# Tuning a minibinder for an RNA 2',3'-cyclic phosphodiesterase

The target is an RNA 2',3'-cyclic phosphodiesterase from Bacillaceae.

Target sequence: MKQHHYFYAVPLPVKVKAQMAEWASEIKMALPFHRWVHPQDVHITLAFLGGTEEDRLKRSIEKIQRAAEGISPFSLETGKLGVFGNPISPRVLWADVGTSSSLSALRENVYSVCQQEGYQLDQRPYNPHITIARKWKGEDRFSTSMLEAYFLSRPLVCQVEEFVLYRTHLDRTPKYEVVEKFILNALN

Starting binder: MEFTLQAQKAKDAATKLLFEVYEKFSEAKKQGKITAEDVQKSLNNVLDFFEDYHEASINPYDEKDDQIEEVIEKYLEELAKEFYDELIQ

Co-folded model of the target and the binder:
């Protein structure tokens, strides 16, 4: 039986996505990577489910909806860059989200519900980030000093008032469809 | 090489998706309705799916974890190239 693929994520506000697209375009002119994330697809992953049984997914949505009503909106800042993977040939270029106890709590809530519903989630440490590009392509070794010229002097502020369940569509770009929204309650 | 449970699940899921993409385009090919660009786009989206499923997000850098991802990614890339060649050639 074919299964659809899903993940929970914090989407970026429309204005922030546009600002990030301009930022990424400037970086792309100077720093070669093999694949660049479409501006409409940038996000902060909370929990990657992959393929799933329909009943399990419905139960996770229901529990997360109730939990979301108890979480207050918060803000994040982005403006610095980093990489994951081999320091001289990194696999991921990301924009930071800073340190946020609210984001950590949101992720833990979503992660715990999914784990309780039987999803076998990634157990490696969580390092929240916004992926911008994948796989260094430069002829020279990468160095993190190359990124500092592209740090924003004034960070972008992202208001987090919702998170979503995305479905992945392999045959289009942008590839993520919002299939559920979870509104953070300002009066918790 | 010994994969973690998460890496094996991501590999299996992405492998299944590559076969699904291949099957879909094989049907479309019978009607003369495929392009190299569309095939490559869908295959690349599966590679991105694998990286989303098994993120290289360990900090500080872990050579073993990165090597696991590289081995799996190379396998997926070689399979995708085989499917591309079958569909377009």
């Amino acid at each position: 039986m074919k299964q659809h693929h899903y993940f929970y994520a914090v989407p970026l506000p429309v204005k922030v996505k546009a600002q990030m697209a301009e930022w990424a375009s400037e970086i792309k002119m100077a720093l070669p990577f093999h694949r660049w994330v479409h501006p409409q697809d940038v996000h902060i992953t909370l929990a990657f489910l992959g393929g799933t049984e329909e009943d399990r997914l419905k139960r996770s949505i229901e529990k997360i909806q109730r939990a979301a009503e108890g979480i207050s909106p918060f803000s994040l800042e982005t403006g610095k860059l980093g990489v994951f993977g081999n320091p001289i040939s990194p696999r991921v270029l990301w924009a930071d989200v800073g340190t946020s106890s609210s984001l950590s709590a949101l992720r833990e809530n979503v992660y715990s519900v999914c784990q309780q519903e039987g999803y076998q989630l990634d157990q490696r440490p969580y390092n929240p980030h916004i992926t911008i590009a994948r796989k260094w392509k430069g002829e020279d070794r990468f160095s993190t000093s190359m990124l500092e010229a592209y740090f924003l002097s004034r960070p972008l502020v992202c208001q987090v008032e919702e998170f979503v369940l995305y479905r992945t569509h392999l045959d289009r770009t942008p590839k993520y469809e919002v299939v559920e929204k979870f509104i953070l309650n300002a009066l918790n | 090489m010994e994969f973690t449970l998460q890496a094996q699940k991501a590999k299996d899921a992405a492998t299944k998706l590559l076969f699904e993409v291949y099957e879909k385009f094989s049907e479309a090919k019978k009607q003369g309705k495929i392009t190299a660009e569309d095939v490559q786009k869908s295959l690349n989206n599966v590679l991105d799916f694998f990286e989303d499923y098994h993120e290289a997000s360990i900090n500080p850098y872990d050579e073993k974890d990165d090597q696991i991802e590289e081995v799996i990614e190379k396998y997926l890339e070689e399979l995708a190239k085989e499917f591309y060649d079958e569909l377009i050639q």

All structures and outcomes here are computed predictions rather than measurements, and real binding may differ.

1. The binder's L17 rests against target H5 and L170, and its D48 forms salt bridges with target R35, R134 and K175. How would binding shift with L to H at position 17 and D to Y at position 48? It would probably stay about the same, so the starting design stands. H17 hydrogen-bonds to target H5, Y48 lies against target R35, and the binder shifts. The new contacts may offset the lost salt bridges.

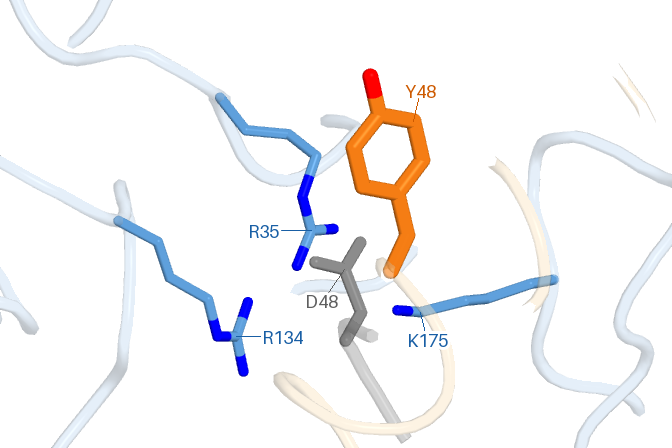
D to Y at position 48, with the old side chain gray, the new one orange, and target R35, R134 and K175 blue. Here and below, any dashes link polar atoms that lie close in one sampled model; the description keeps to bonds found in a majority of the models.

2. Binder K9 hydrogen-bonds to the backbone of target Q120. In the model, does K to L at position 9 tighten or loosen the complex? It loosens it, and K9 stays. Leucine still touches Q120, but its side chain cannot donate a hydrogen bond, which likely explains the loss.

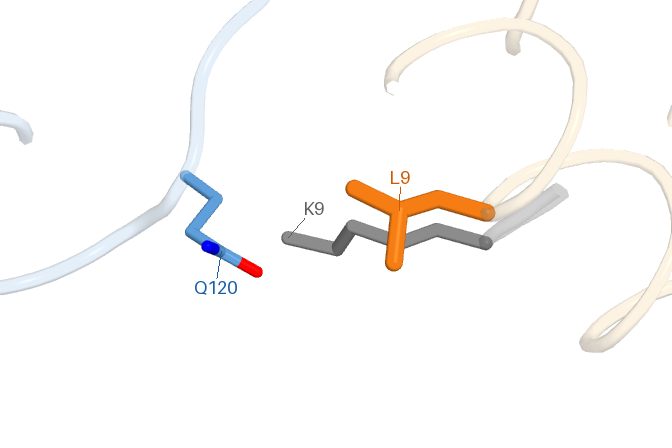
K to L at position 9, beside target Q120.

3. Binder D66 forms a salt bridge with target R91. Does D to S at position 66 cost any binding? No, predicted binding improves, making this the best design so far. S66 sits against target G85, while binder Y61 loses its contacts with that loop. A small, neutral side chain may fit better there.

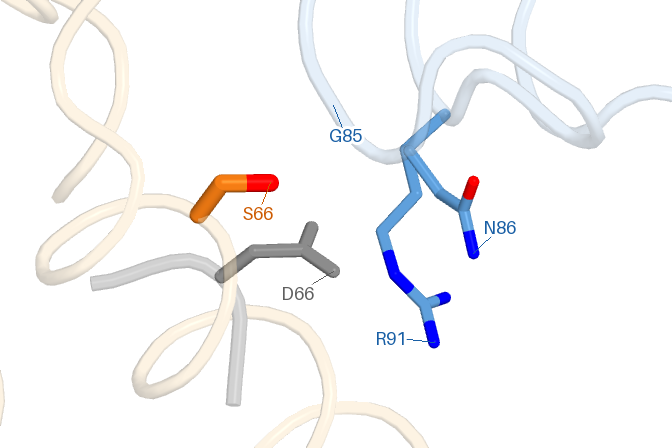
D to S at position 66, with target G85, N86 and R91.

4. Binder Q6 touches target D122, binder D52 engages target F48, R134 and Y176, and binder E70 grazes target N86 and R91. Is it neutral to combine Q to R at position 6, D to S at position 52 and E to F at position 70? No, the set is predicted to be very detrimental and is dropped. R6 pairs with target D122 but approaches the positive R124, S52 trades a salt bridge for a hydrogen bond, and F70 finds no lasting partner. Repulsion and the lost salt bridge may both contribute.

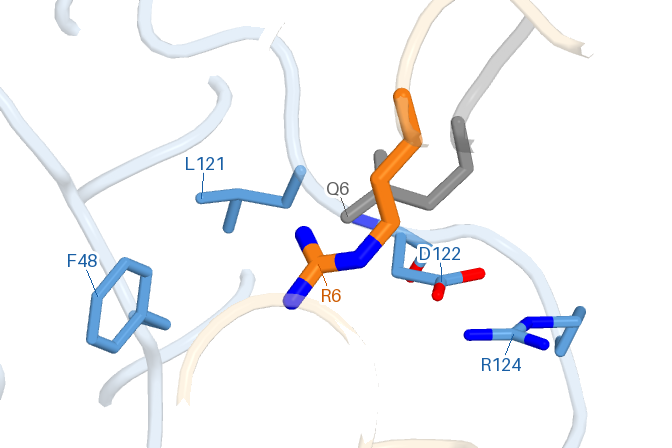
Q to R at position 6, with target F48, L121, D122 and R124.

5. Binder L17 and V46 both touch target L170, and binder E73 pairs with target R91. Suppose we have L to R at position 17, V to F at position 46 and E to R at position 73. Would the binder be poorer? Yes, far poorer in the prediction, and none is kept. The model cannot place the binder reliably, so there are no contacts to explain why.

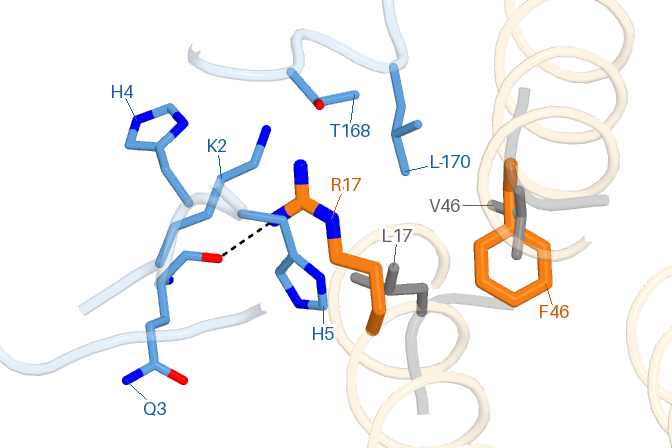
L to R at position 17 and V to F at position 46, with target residues including H5, T168 and L170.

6. Binder D48 pairs with target R35, R134 and K175, and binder E77 with target K135. How would binding shift with D to Y at position 48 and E to Q at position 77? It would probably strengthen, and both carry forward. Y48 lies against target R35, Q77 has no steady partner, and the binder moves to meet target M1 and K2. Y48 brings no net gain in trial 1, so any benefit from it may depend on the accompanying substitutions.

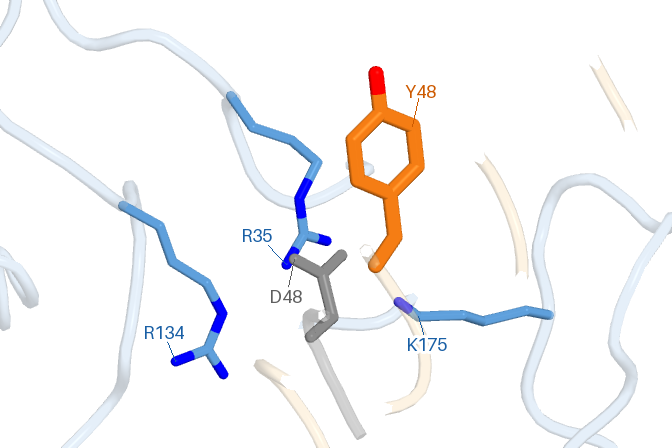
D to Y at position 48, with target R35, R134 and K175.

7. Binder E63 touches target G85 and N86, while binder E69 and E70 meet target R91. Do E to D at position 63, E to W at position 69 and E to D at position 70 tighten or loosen the modelled complex? They loosen it greatly and are discarded. D70 gains a salt bridge to R91, but D63 and W69 lose their hold on the target, which probably outweighs it.

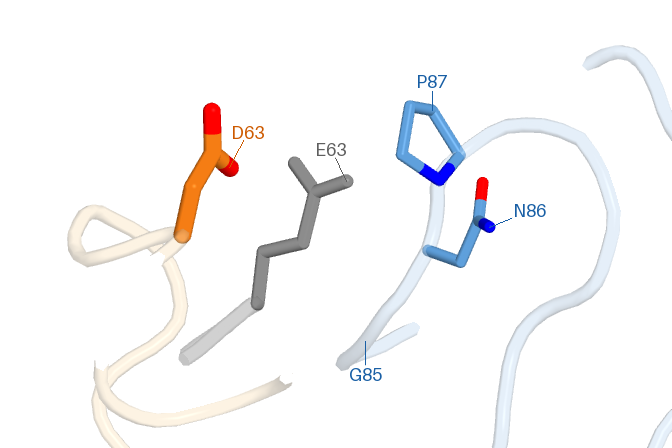
E to D at position 63, with target G85, N86 and P87.

8. Binder Y53 touches target H5, F48 and G50, binder S66 touches target G85, and binder E73 pairs with target R91 and K135. Is there a cost to Y to M at position 53, S to D at position 66 and E to R at position 73? Yes, a large predicted loss, so all are dropped. M53 misses G50, D66 regains R91, and R73 puts a positive charge near K135. Repulsion is a plausible cause, as is undoing trial 3.

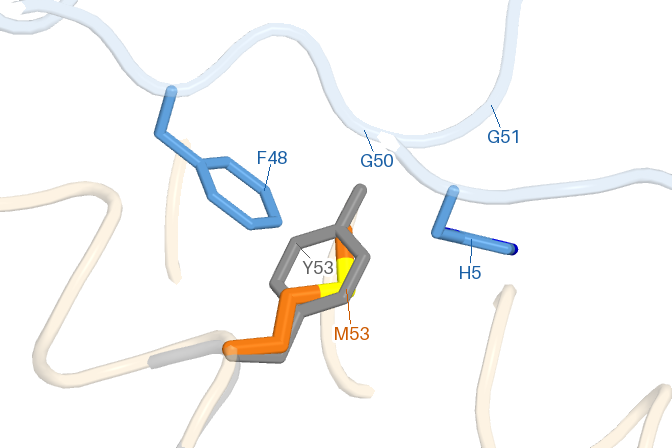
Y to M at position 53, with target H5, F48, G50 and G51.

9. Binder N45 hydrogen-bonds to target D171 and the L170 backbone, and binder D52 now pairs with target R35, R134 and K175. Are N to I at position 45 and D to Y at position 52 neutral together? No, they are predicted to be very harmful, and neither stays. I45 loses contact, while Y52 meets target F48, T168 and L170. These contacts apparently cannot replace the polar network.

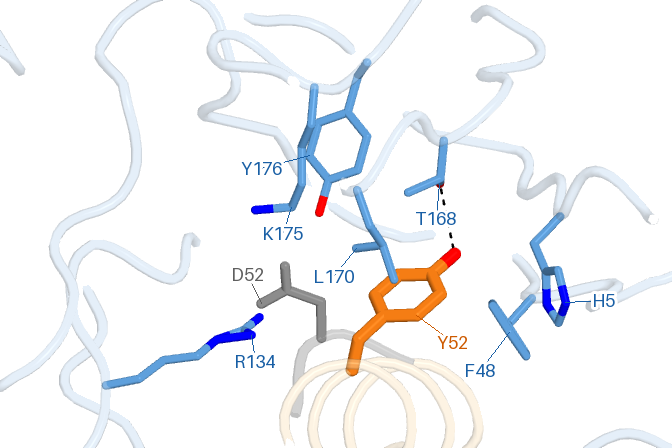
D to Y at position 52, with target residues including F48, R134, T168 and K175.

10. Binder D52 holds those same salt bridges, and its neighbour Y53 touches target H5, F48 and G50. With D to Q at position 52 and Y to L at position 53, would the binder be poorer? Yes, much poorer in the model, so the pair is rejected. Q52 touches target F48 and hydrogen-bonds to target Y176, while L53 only brushes H5. Losing the charge and losing the aromatic ring could both matter.

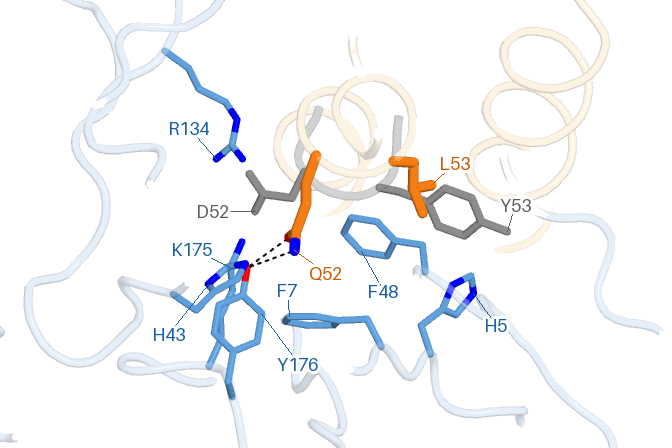
D to Q at position 52 and Y to L at position 53, with target residues including H5, F48, R134 and Y176.

11. Binder K9 hydrogen-bonds to target Q120. How would binding respond to K to Q at position 9? It would probably change little, and K9 remains. Q9 only grazes Q120, but binder N59 gains a hydrogen bond to the backbone of target P125, perhaps compensating.

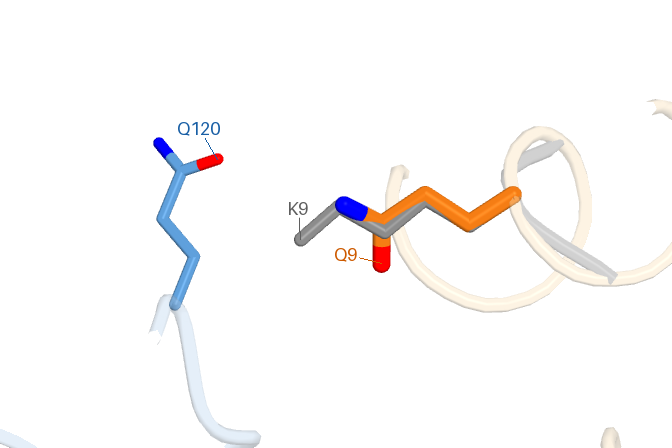
K to Q at position 9, beside target Q120.

12. Binder E20 hydrogen-bonds to the backbone of target K2, binder F49 touches target M1, H5 and T168, and binder E51 pairs with target R35 and K135. Do E to R at position 20, F to M at position 49 and E to D at position 51 tighten or loosen the modelled complex? They loosen it sharply and are dropped. R20 loses the hydrogen bond, M49 touches target H5 and L170, and D51 adds salt bridges to target R91 and R134. Extra salt bridges evidently do not guarantee a gain.

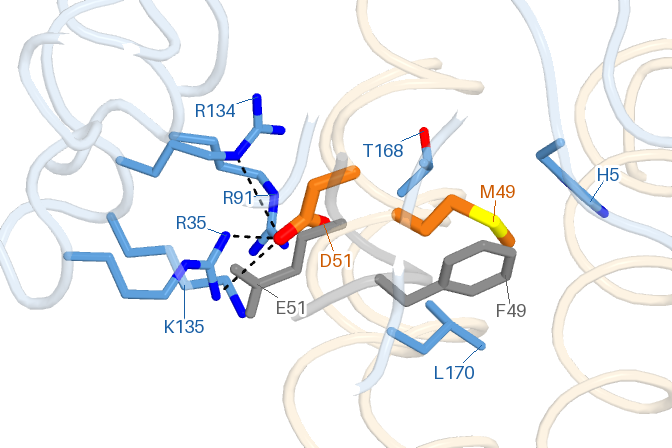
E to D at position 51 and F to M at position 49, with target residues including H5, R35, R134 and L170.

13. Binder E69 forms a salt bridge with target R91. Does E to R at position 69 cost anything? Yes, predicted binding falls steeply, so E69 stays. R69 still lies against R91, and the switch from attraction to repulsion is the likely cause.

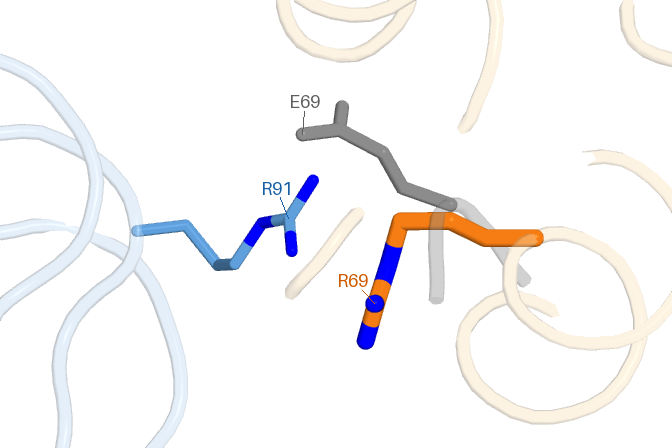
E to R at position 69, beside target R91.

14. Binder K9 hydrogen-bonds to target Q120, binder N44 has no steady partner, and binder A56 touches target F48. Is it neutral to combine K to R at position 9, N to Q at position 44 and A to G at position 56? No, it is detrimental in the model, and none is kept. R9 bonds to the backbones of target L49 and Q120, Q44 stays free, and G56 makes only faint contact. Binder I58 and N59 lose contacts with target D122, which may explain the decline.

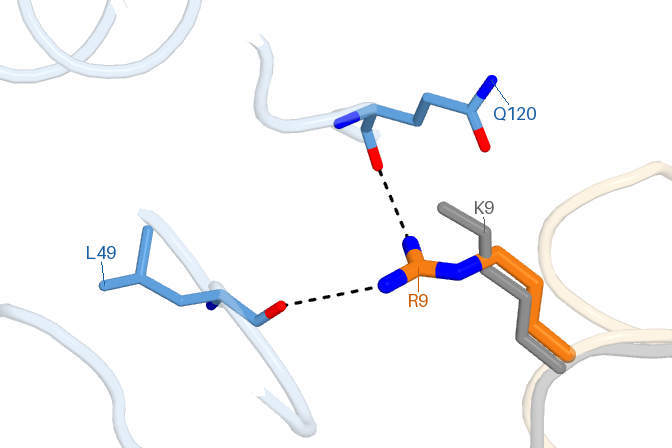
K to R at position 9, with target L49 and Q120.

15. Binder A56 touches target F48, binder P60 meets target R124 and N127, and binder E70 leans on target R91. Suppose we make A to G at position 56, P to N at position 60 and E to K at position 70. Would the binder be poorer? No, it is predicted to be better and becomes the best design so far. G56 makes little contact, K70 still leans on R91, and N60 hydrogen-bonds to N127. Binder N59 gains hydrogen bonds to target R107 and D122. A better-anchored loop may be responsible, though no substitution is isolated.

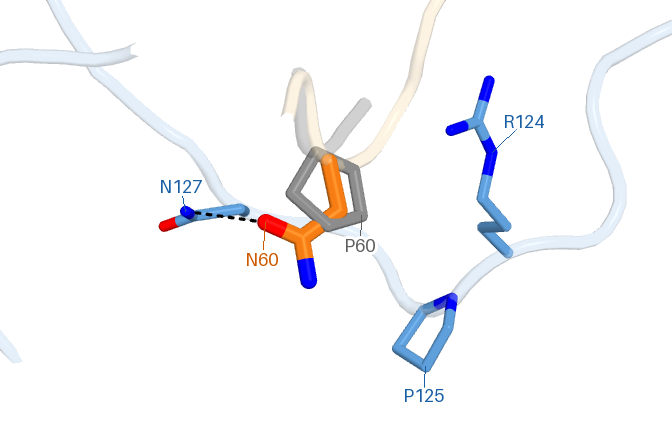
P to N at position 60, with target R124, P125 and N127.

16. Binder L5 grazes target Q120, binder K24 pairs with target D171, and binder N60 bonds to target N127. How would binding shift with L to I at position 5, K to E at position 24 and N to Q at position 60? Probably very little, and the set is not adopted. I5 and E24 lack steady contacts, but Q60 hydrogen-bonds with target R124 and P125, possibly balancing the losses.

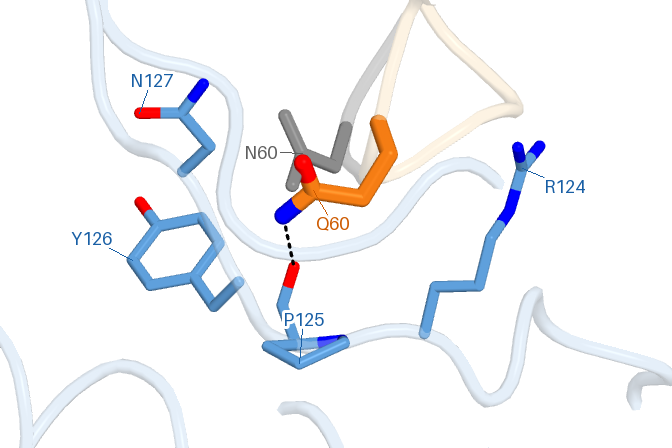
N to Q at position 60, with target R124, P125, Y126 and N127.

17. Binder D62 only brushes target G85 and R124. Does D to T at position 62 tighten or loosen the modelled complex? Neither to any clear degree, so D62 stays. T62 makes the same faint contacts, suggesting that this side chain contributes little.

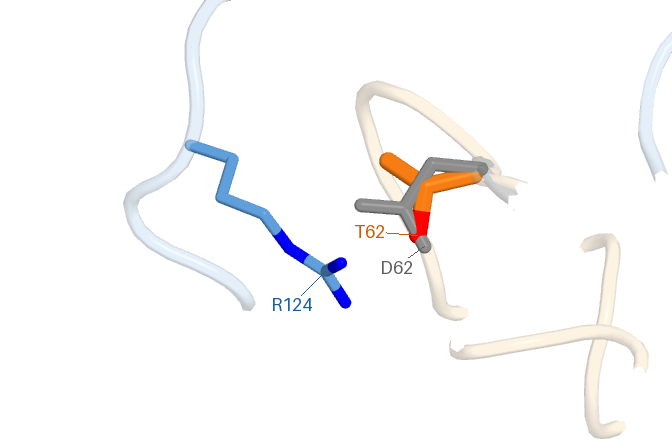
D to T at position 62, near target R124.

18. Binder Q6 rests against target D122. Does Q to I at position 6 cost any binding? No, predicted binding holds, though without a gain Q6 is retained. I6 touches D122 too, so this contact does not seem to need an amide.

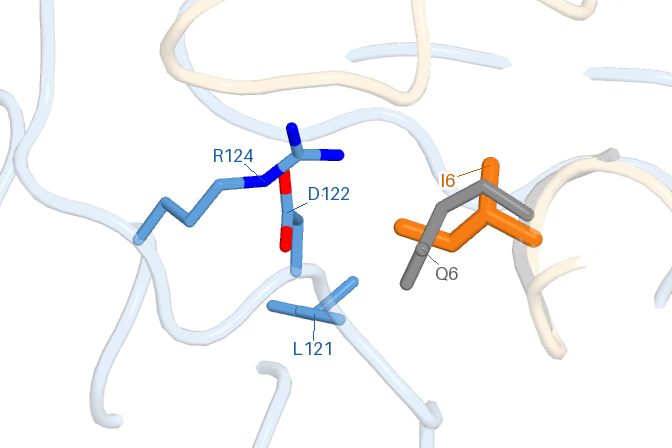
Q to I at position 6, with target L121, D122 and R124.

The best design overall comes from trial 15 and is predicted to bind far better than the start. It carries Y48, G56, N60, S66, K70 and Q77, from trials 3, 6 and 15.

Final binder: MEFTLQAQKAKDAATKLLFEVYEKFSEAKKQGKITAEDVQKSLNNVLYFFEDYHEGSINNYDEKDSQIEKVIEKYLQELAKEFYDELIQ

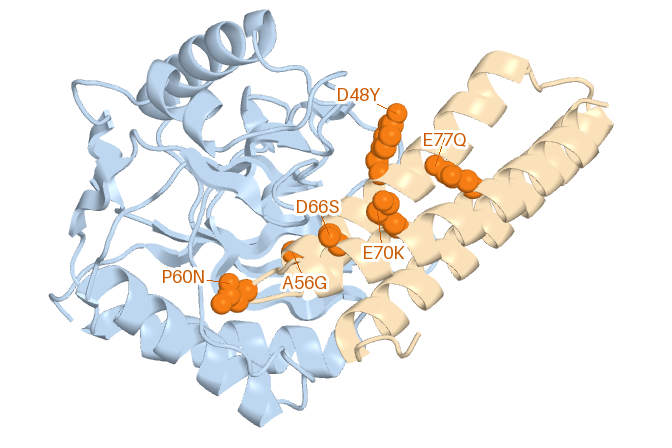
The final complex, with the target pale blue, the binder pale orange and side chains that differ from the start as orange spheres.

The predictions favor acidic side chains at binder positions 51, 52, 55, 69 and 73, facing the target's positive R35, R91, R134, K135 and K175. The clearest thing to avoid is a charge reversal at 69. Every set that replaces D52 or puts arginine at 73 also fares far worse. Acid is not needed everywhere, though: serine beats aspartate at 66, and improved designs give up acids at 48, 70 and 77.

The favored binder also has aromatic rings at 48, 49 and 53, against target R35, H5 and F48 respectively, and sets that remove the ring at 49 or 53 do poorly. Its N45 hydrogen-bonds to target D171, and its N59 and N60 to the target loop from D122 to N127. At position 9, the predictions prefer a polar side chain to leucine, while positions 6 and 62 tolerate isoleucine and threonine respectively.